Binder changes at the edge of a bacterial CBS domain-containing protein

The target, a bacterial CBS domain-containing protein: MPDSIIRSVLREVEPLGADELIGTAARTVIEAGLPALPAVDADGTFAGIFGEREFMAALFPAYMGELGSAAMVRRSIDDAIERRESCRSEPIRKYLTTDHVLVTDEYSDTQLAEIFLHHRVLVVPIATAGRVHAVVTRGDFYAALVDRLDSAGGGGARDD

The starting 64-residue minibinder: MTAEELIALGKRELKPQLSDSSVIVAARLLKPDENKPGYYRFQAVVKNKETGYTYEVFEKVKRQ

Folding the sequences together gives this model.
């Protein structure tokens, strides 16, 4: 294949297990330096996405619904956390974002650009032969596009 | 609702999220998510007619 943006920004990852505990999974996402990771079932099938948003939803399931209530006006964020302290021992499965995209086997820079333009996703998981093994992040893809644009514009400013 | 009606609804919900050059070339229902009652899940294969590339989209749609 010709030079591709995806090859330069592809991140090989170990997907999360969909039955991993929230505490472990959240730490793994932090250590990966990514906004989210793909999660898979025991057989390797794509199960969804777990990351920053999903963790917030698991930790504070009543928080967004209580923002306008009198009960929430009197509570601190530490009280909300204490009520949900046990969530770190819950599996991530029911908190996964399952509305998502998955790219399999053949892909291209223009396909990824199309996906990022039309789907509100921060990461695009990549599967090869049915196995999720990598992601492309919107941020990395964007940075690479900016670099390509700068190179094209540099031709107009000739700095031999 | 029948399986065919659920798939048609899912395609209708997905289509506004796609580019003008894209078509849904396959779709199927997925196993229900016991943690999300009132919804069904479906998977679609989306093809860009101008480039020929495809990708999969997974959607949870409210039953109606």
């Amino acid at each position: 294949m010709p030079d591709s943006i995806i090859r330069s920004v592809l991140r090989e990852v170990e997907p999360l297990g969909a039955d991993e505990l929230i505490g472990t999974a959240a730490r793994t996402v932090i250590e990966a330096g990514l906004p989210a990771l793909p999660a898979v079932d025991a057989d390797g099938t794509f199960a969804g996405i777990f990351g920053e948003r999903e963790f917030m939803a698991a930790l504070f399931p009543a928080y967004m619904g209580e923002l306008g209530s009198a009960a929430m006006v009197r509570r601190s964020i530490d009280d909300a956390i204490e009520r949900r302290e046990s969530c770190r021992s819950e599996p991530i499965r029911k908190y996964l974002t399952t509305d998502h995209v998955l790219v399999t086997d053949e892909y291209s820079d223009t396909q990824l650009a199309e996906i990022f333009l039309h789907h509100r996703v921060l990461v695009v998981p990549i599967a090869t032969a049915g196995r999720v093994h990598a992601v492309v992040t919107r941020g990395d893809f964007y940075a690479a596009l900016v670099d390509r644009l700068d190179s094209a514009g540099g031709g107009g400013a000739r700095d031999d | 609702m029948t399986a065919e009606e659920l798939i048609a609804l899912g395609k209708r919900e997905l289509k506004p999220q796609l580019s003008d050059s894209s078509v849904i070339v396959a779709a199927r229902l997925l196993k229900p998510d016991e943690n999300k009652p009132g919804y069904y899940r479906f998977q679609a294969v989306v093809k860009n007619k101008e480039t020929g590339y495809t990708y999969e989209v997974f959607e949870k749609v409210k039953r109606q």

The site centered on a target strand, H100 to T104, and the helix beside it. The binder's third strand paired with that strand through the backbones of E56 and F58, while its Y53, Y55 and V57 lay against the helix and neighboring residues. Binder S19, S22 and N48 hydrogen-bonded to target E114.

All structures and binding effects here were computed, not measured, and may be mistaken. Each round changed the template, meaning the best design so far.

Round 1. With L14I, the binder appeared in the model to bind just as tightly. Neither side chain kept a contact with the target from this spot in the first helix. Binder Q17 gained contact with target H119 and other contacts shifted, but the template stayed.

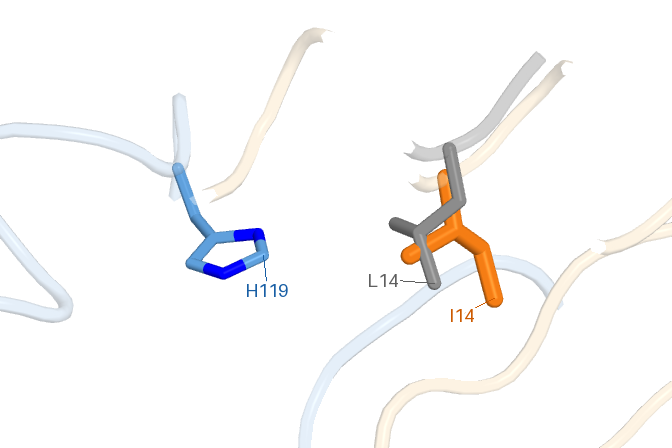
L14I near target H119, with the old side chain gray, the new one orange and target residues blue. Only one of the repeated predictions is pictured each time, with dashes for its possible hydrogen bonds; the discussion ignores those that don't recur across predictions.

Round 2. N48A was tried, and predicted binding dropped. N48, on the second strand, had hydrogen-bonded to target E114, which an alanine side chain cannot do. That loss was a plausible cause, though the variant had no reliable pose to confirm it.

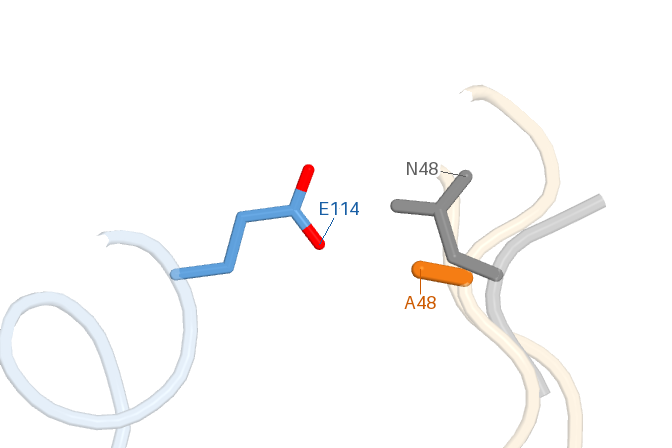
N48A and target E114.

Round 3. The L14Y mutant was predicted to bind less avidly than the template, and its placement was uncertain. Since isoleucine had been tolerated at this non-contacting position, the larger, more polar tyrosine may have disturbed the binder's own packing.

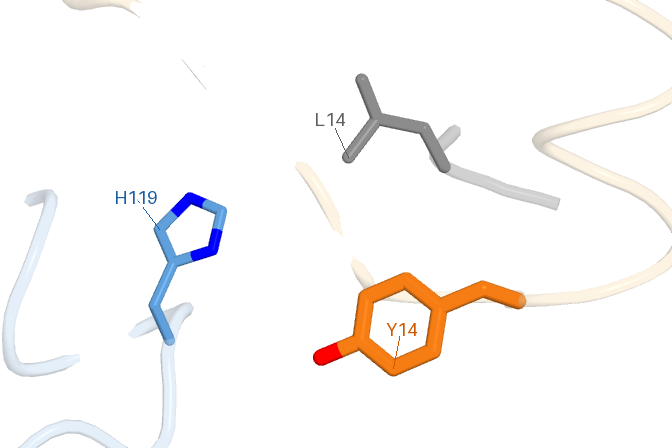
L14Y laid onto the earlier design's pose, with target H119.

Round 4. With K36H, the modelled binder appeared to bind more tightly. Neither residue at this loop position touched the target steadily, so contacts did not explain the gain. K36H entered the template.

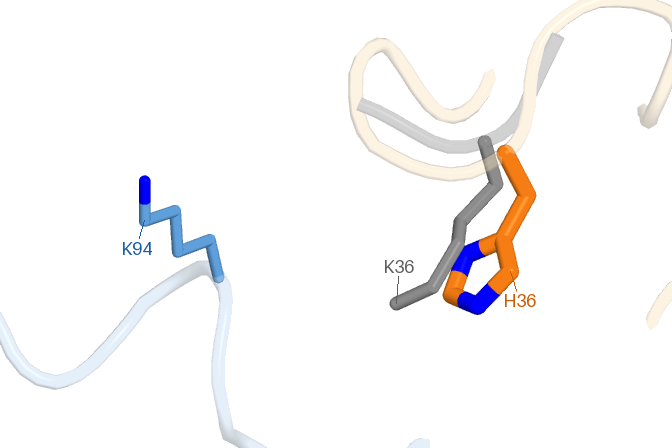
K36H and target K94.

Round 5. Y55N and E56F were tried together; computed binding fell sharply, leaving no dependable pose. On the third strand, Y55 had packed against target V101, V103, I115 and H119 and hydrogen-bonded to H119, while E56 had paired with target L102. Asparagine probably could not fill the ring's largely hydrophobic seat, but the two changes could not be separated.

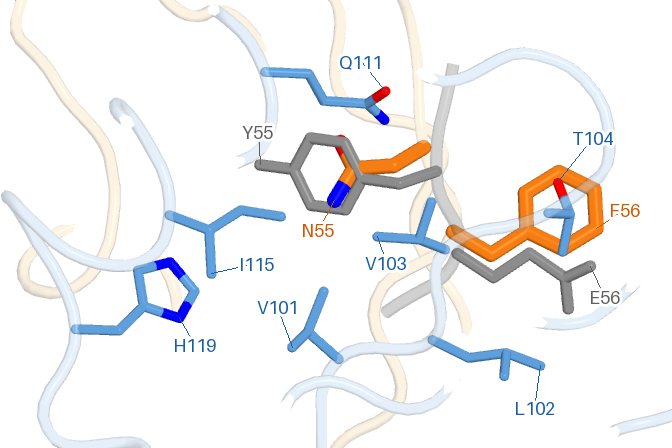
Y55N and E56F with target V101 to T104, Q111, I115 and H119.

Round 6. The E59R mutant was expected to bind far more avidly than the template. The third-strand glutamate had only grazed target D99, a like charge. Arginine packed against D99 and hydrogen-bonded to target H119, suggesting that a long, positive hydrogen-bond donor suited this spot. E59R was carried forward.

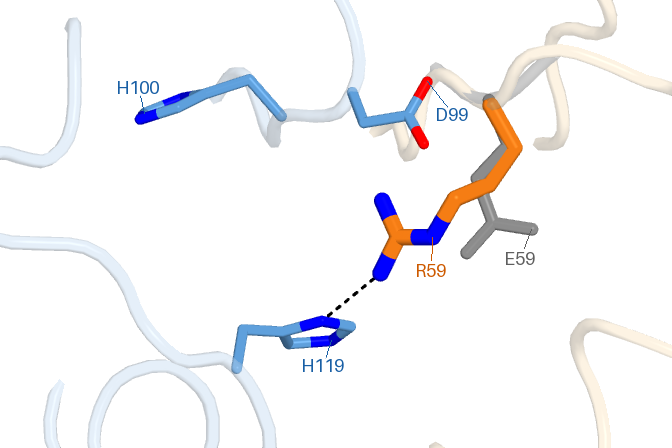
E59R with target D99, H100 and H119.

Round 7. With E56Y and V57T, predicted binding was less tight. Y56 kept the backbone pairing with target L102 and reached target T104, but T57 only brushed target H119, where valine had packed. The more polar threonine may have loosened that fit, although neither change was tested alone.

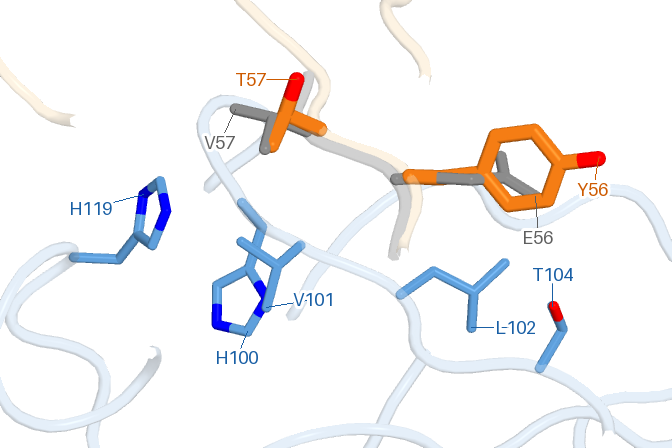
E56Y and V57T with target H100, V101, L102, T104 and H119.

Round 8. K62P was tried, and binding held steady, per the model. This position at the end of the third strand made no lasting target contact before or after. The template was unchanged.

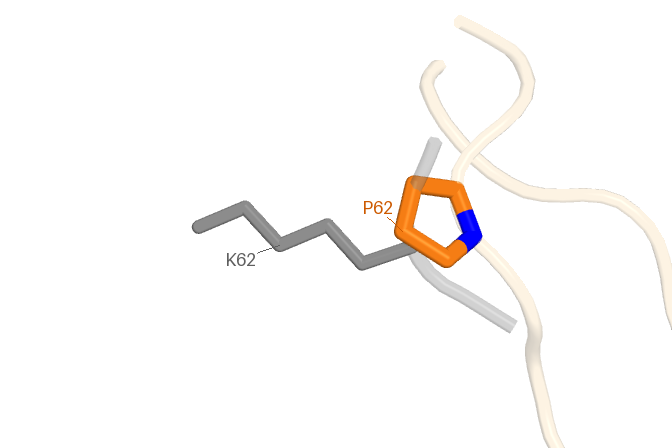
K62P, with no target residue close enough to draw.

Round 9. The D33A and K62P double mutant was predicted to bind more avidly than the template. A33 only skimmed target T98 and P62 stayed clear, but the loop after A33 engaged: E34 formed a salt bridge with target R93, and N35 hydrogen-bonded to the backbone of target L96. Binder K60 lost its backbone bond to target D99. As K62P alone had been neutral, D33A probably drove the gain, perhaps by letting the loop settle differently. Both changes were kept.

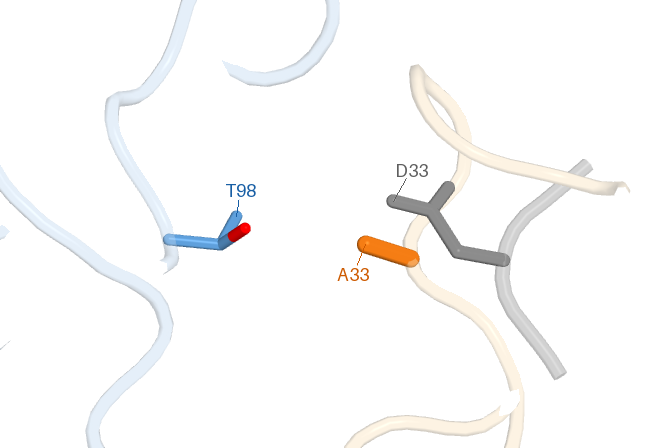
D33A and target T98.

Round 10. With L18H, the binder appeared to bind far less tightly in the model. This loop leucine had lightly touched target H118 and H119; histidine made no steady contact, and binder S19 stopped packing on target E114. So large a drop from so light a contact suggested that leucine helped hold the loop in place.

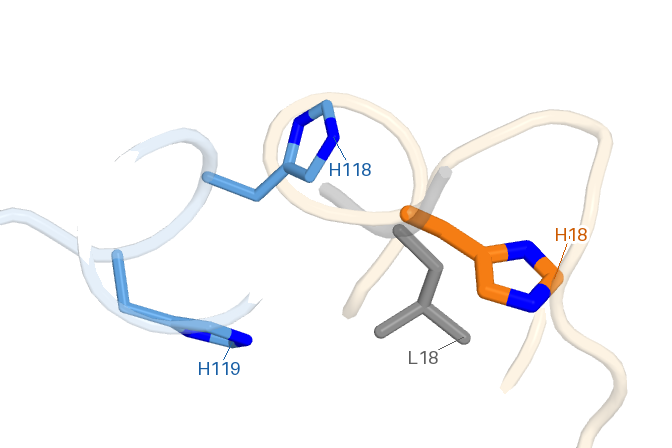
L18H with target H118 and H119.

Round 11. N35E was tried, and modelled binding dropped. Glutamate packed on target R93 and K94 but lost asparagine's hydrogen bond to the target L96 backbone, and neighboring E34 lost its salt bridge to R93. An amide able to donate a hydrogen bond seemed to suit this loop better than another negative charge.

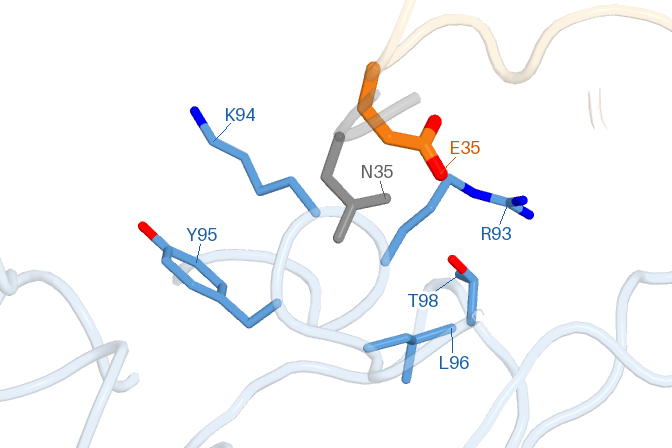
N35E with target R93, K94, Y95, L96 and T98.

Round 12. The K11E mutant was expected to bind much as the template did. The charge reversal lay in the first helix, out of contact with the target, and was not retained.

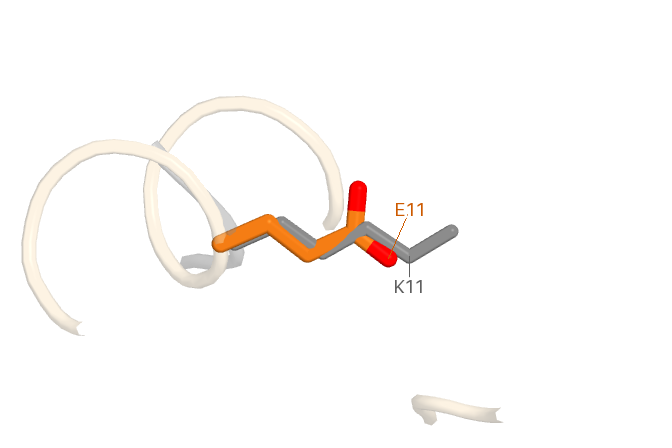
K11E, with no target residue within drawing range.

Round 13. With T54N, predicted binding was just as tight. This third-strand residue hydrogen-bonded to target Q111 through its backbone, which asparagine did equally well. The template kept threonine.

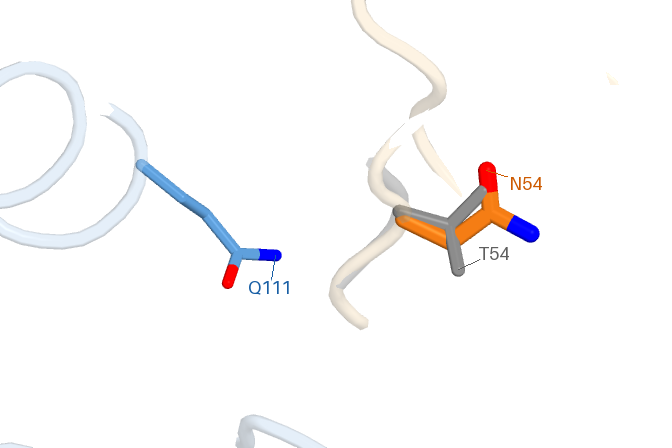
T54N and target Q111.

Round 14. E34Q was tried; computed binding held steady. Glutamine still packed on target R93 without the salt bridge, and binder N35 gained a bond to the target K94 backbone. The charge pair therefore seemed dispensable, though E34 stayed.

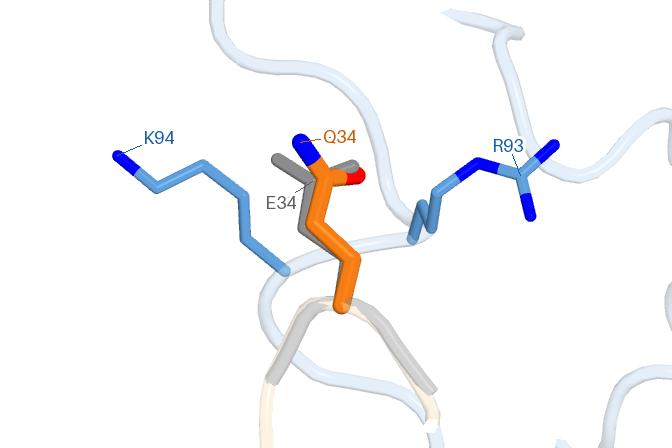
E34Q with target R93 and K94.

Round 15. The R41Q and E56K mutant was predicted to bind about as avidly as the template, and was set aside. Position 41, on the second strand, barely met the target either way. K56 preserved the backbone pairing with target L102 and added packing on target T104, consistent with a position where the backbone mattered more than the charge.

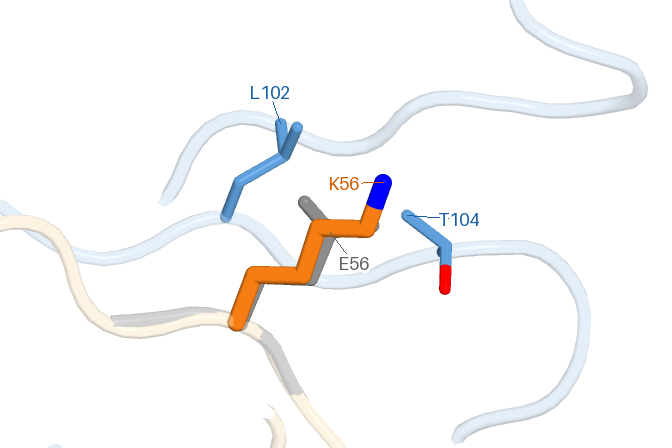
E56K with target L102 and T104.

Round 16. With R59I, the modelled binder appeared to bind far less tightly. Isoleucine barely reached target D99 and could not hydrogen-bond to target H119; the binder's E34 also lost its salt bridge. Removing the original negative charge was apparently not enough: arginine's reach and polar tip seemed to count.

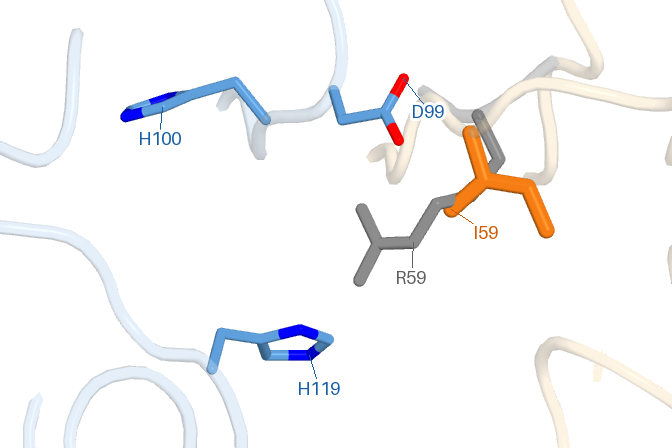
R59I with target D99, H100 and H119.

Round 17. R41D and Y55S were tried together, and predicted binding dropped steeply. S55 hydrogen-bonded to target Q111 but gave up the tyrosine's packing on target V101, V103, I115 and H119, and its bond to H119. D41, like the arginine, hardly touched the target. Losing the ring was the likelier cause, as in round 5, though again it was not isolated.

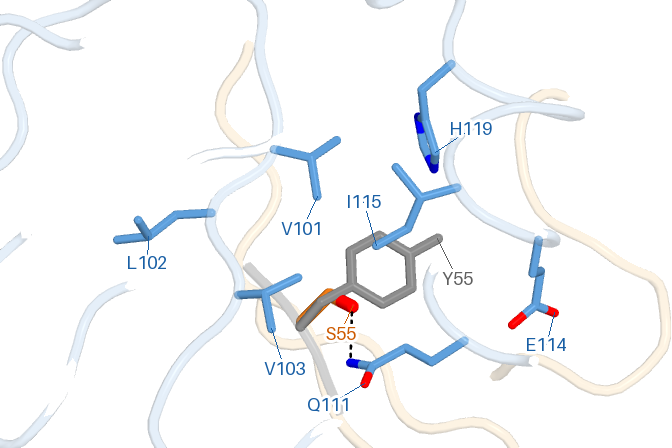
Y55S with target V101, L102, V103, Q111, E114, I115 and H119.

Round 18. The L18F and F58W mutant was expected to bind far less avidly than the template. W58 kept its backbone pairing with target H100 and its packing on target F46, but lost target L102. F18 only grazed target H118. Binder S19 again stopped packing on target E114, and R59 lost its bond to target H119. Either larger ring could have shifted the fit.

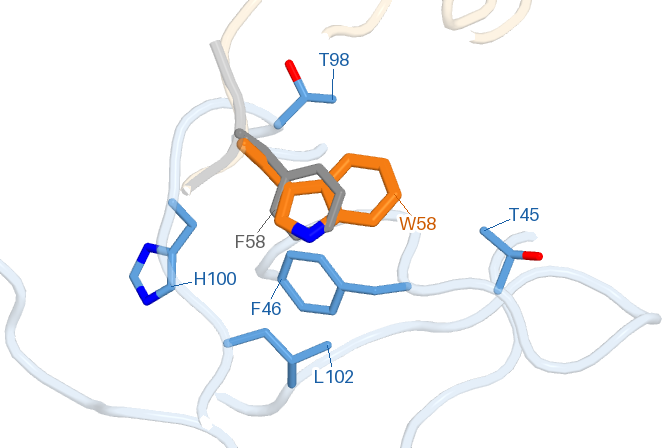
F58W with target T45, F46, T98, H100 and L102.

Round 19. With Q17E, the binder appeared to bind just as tightly, per the model. Both side chains merely brushed target H118 and H119 from the end of the first helix, and the template stood.

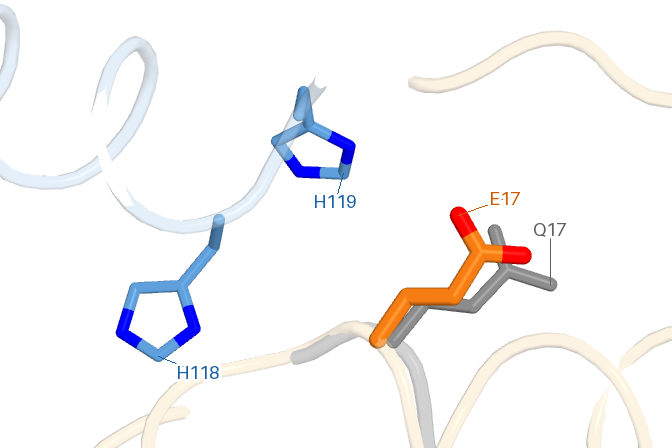
Q17E with target H118 and H119.

The best design came from round 9 and carried D33A, K36H, E59R and K62P. It had a confidently modelled interface and was predicted to bind far better than the start.

Its sequence: MTAEELIALGKRELKPQLSDSSVIVAARLLKPAENHPGYYRFQAVVKNKETGYTYEVFRKVPRQ

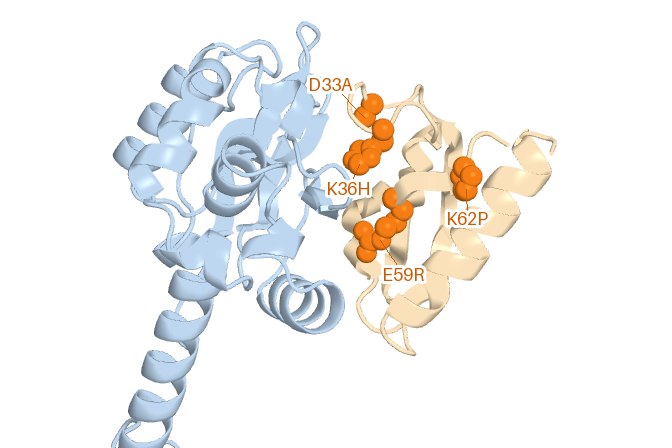
The final complex, with the target pale blue, the binder pale orange and the side chains that differ from the start as orange spheres.

For this target, the predictions favored a binder strand paired with target H100 and L102, carrying side chains fitted to the surface beside it. These were tyrosine at binder position 55 against target V101, V103, I115 and H119, valine at 57 against H119, and phenylalanine at 58 against target F46 and L102, although all were varied only alongside other changes. The clearest preference was for arginine at 59, reaching target D99 and H119, over glutamate or isoleucine. Binder Y53 and K60, never varied, flanked this stretch, the lysine forming a salt bridge with target D99.

Around that strand, the models favored hydrogen-bond donors facing target E114 (binder S19, S22 and N48), leucine at 18, and a loop with A33, N35 and H36 near target R93 to T98. Binder positions 11, 17, 34, 54 and 62 tolerated the replacements tried, as did 41 and 56 in one pairing. The predictions argued against small polar residues at 55, an acid at 35 or 59, alanine at 48, and rings at 14 or 18.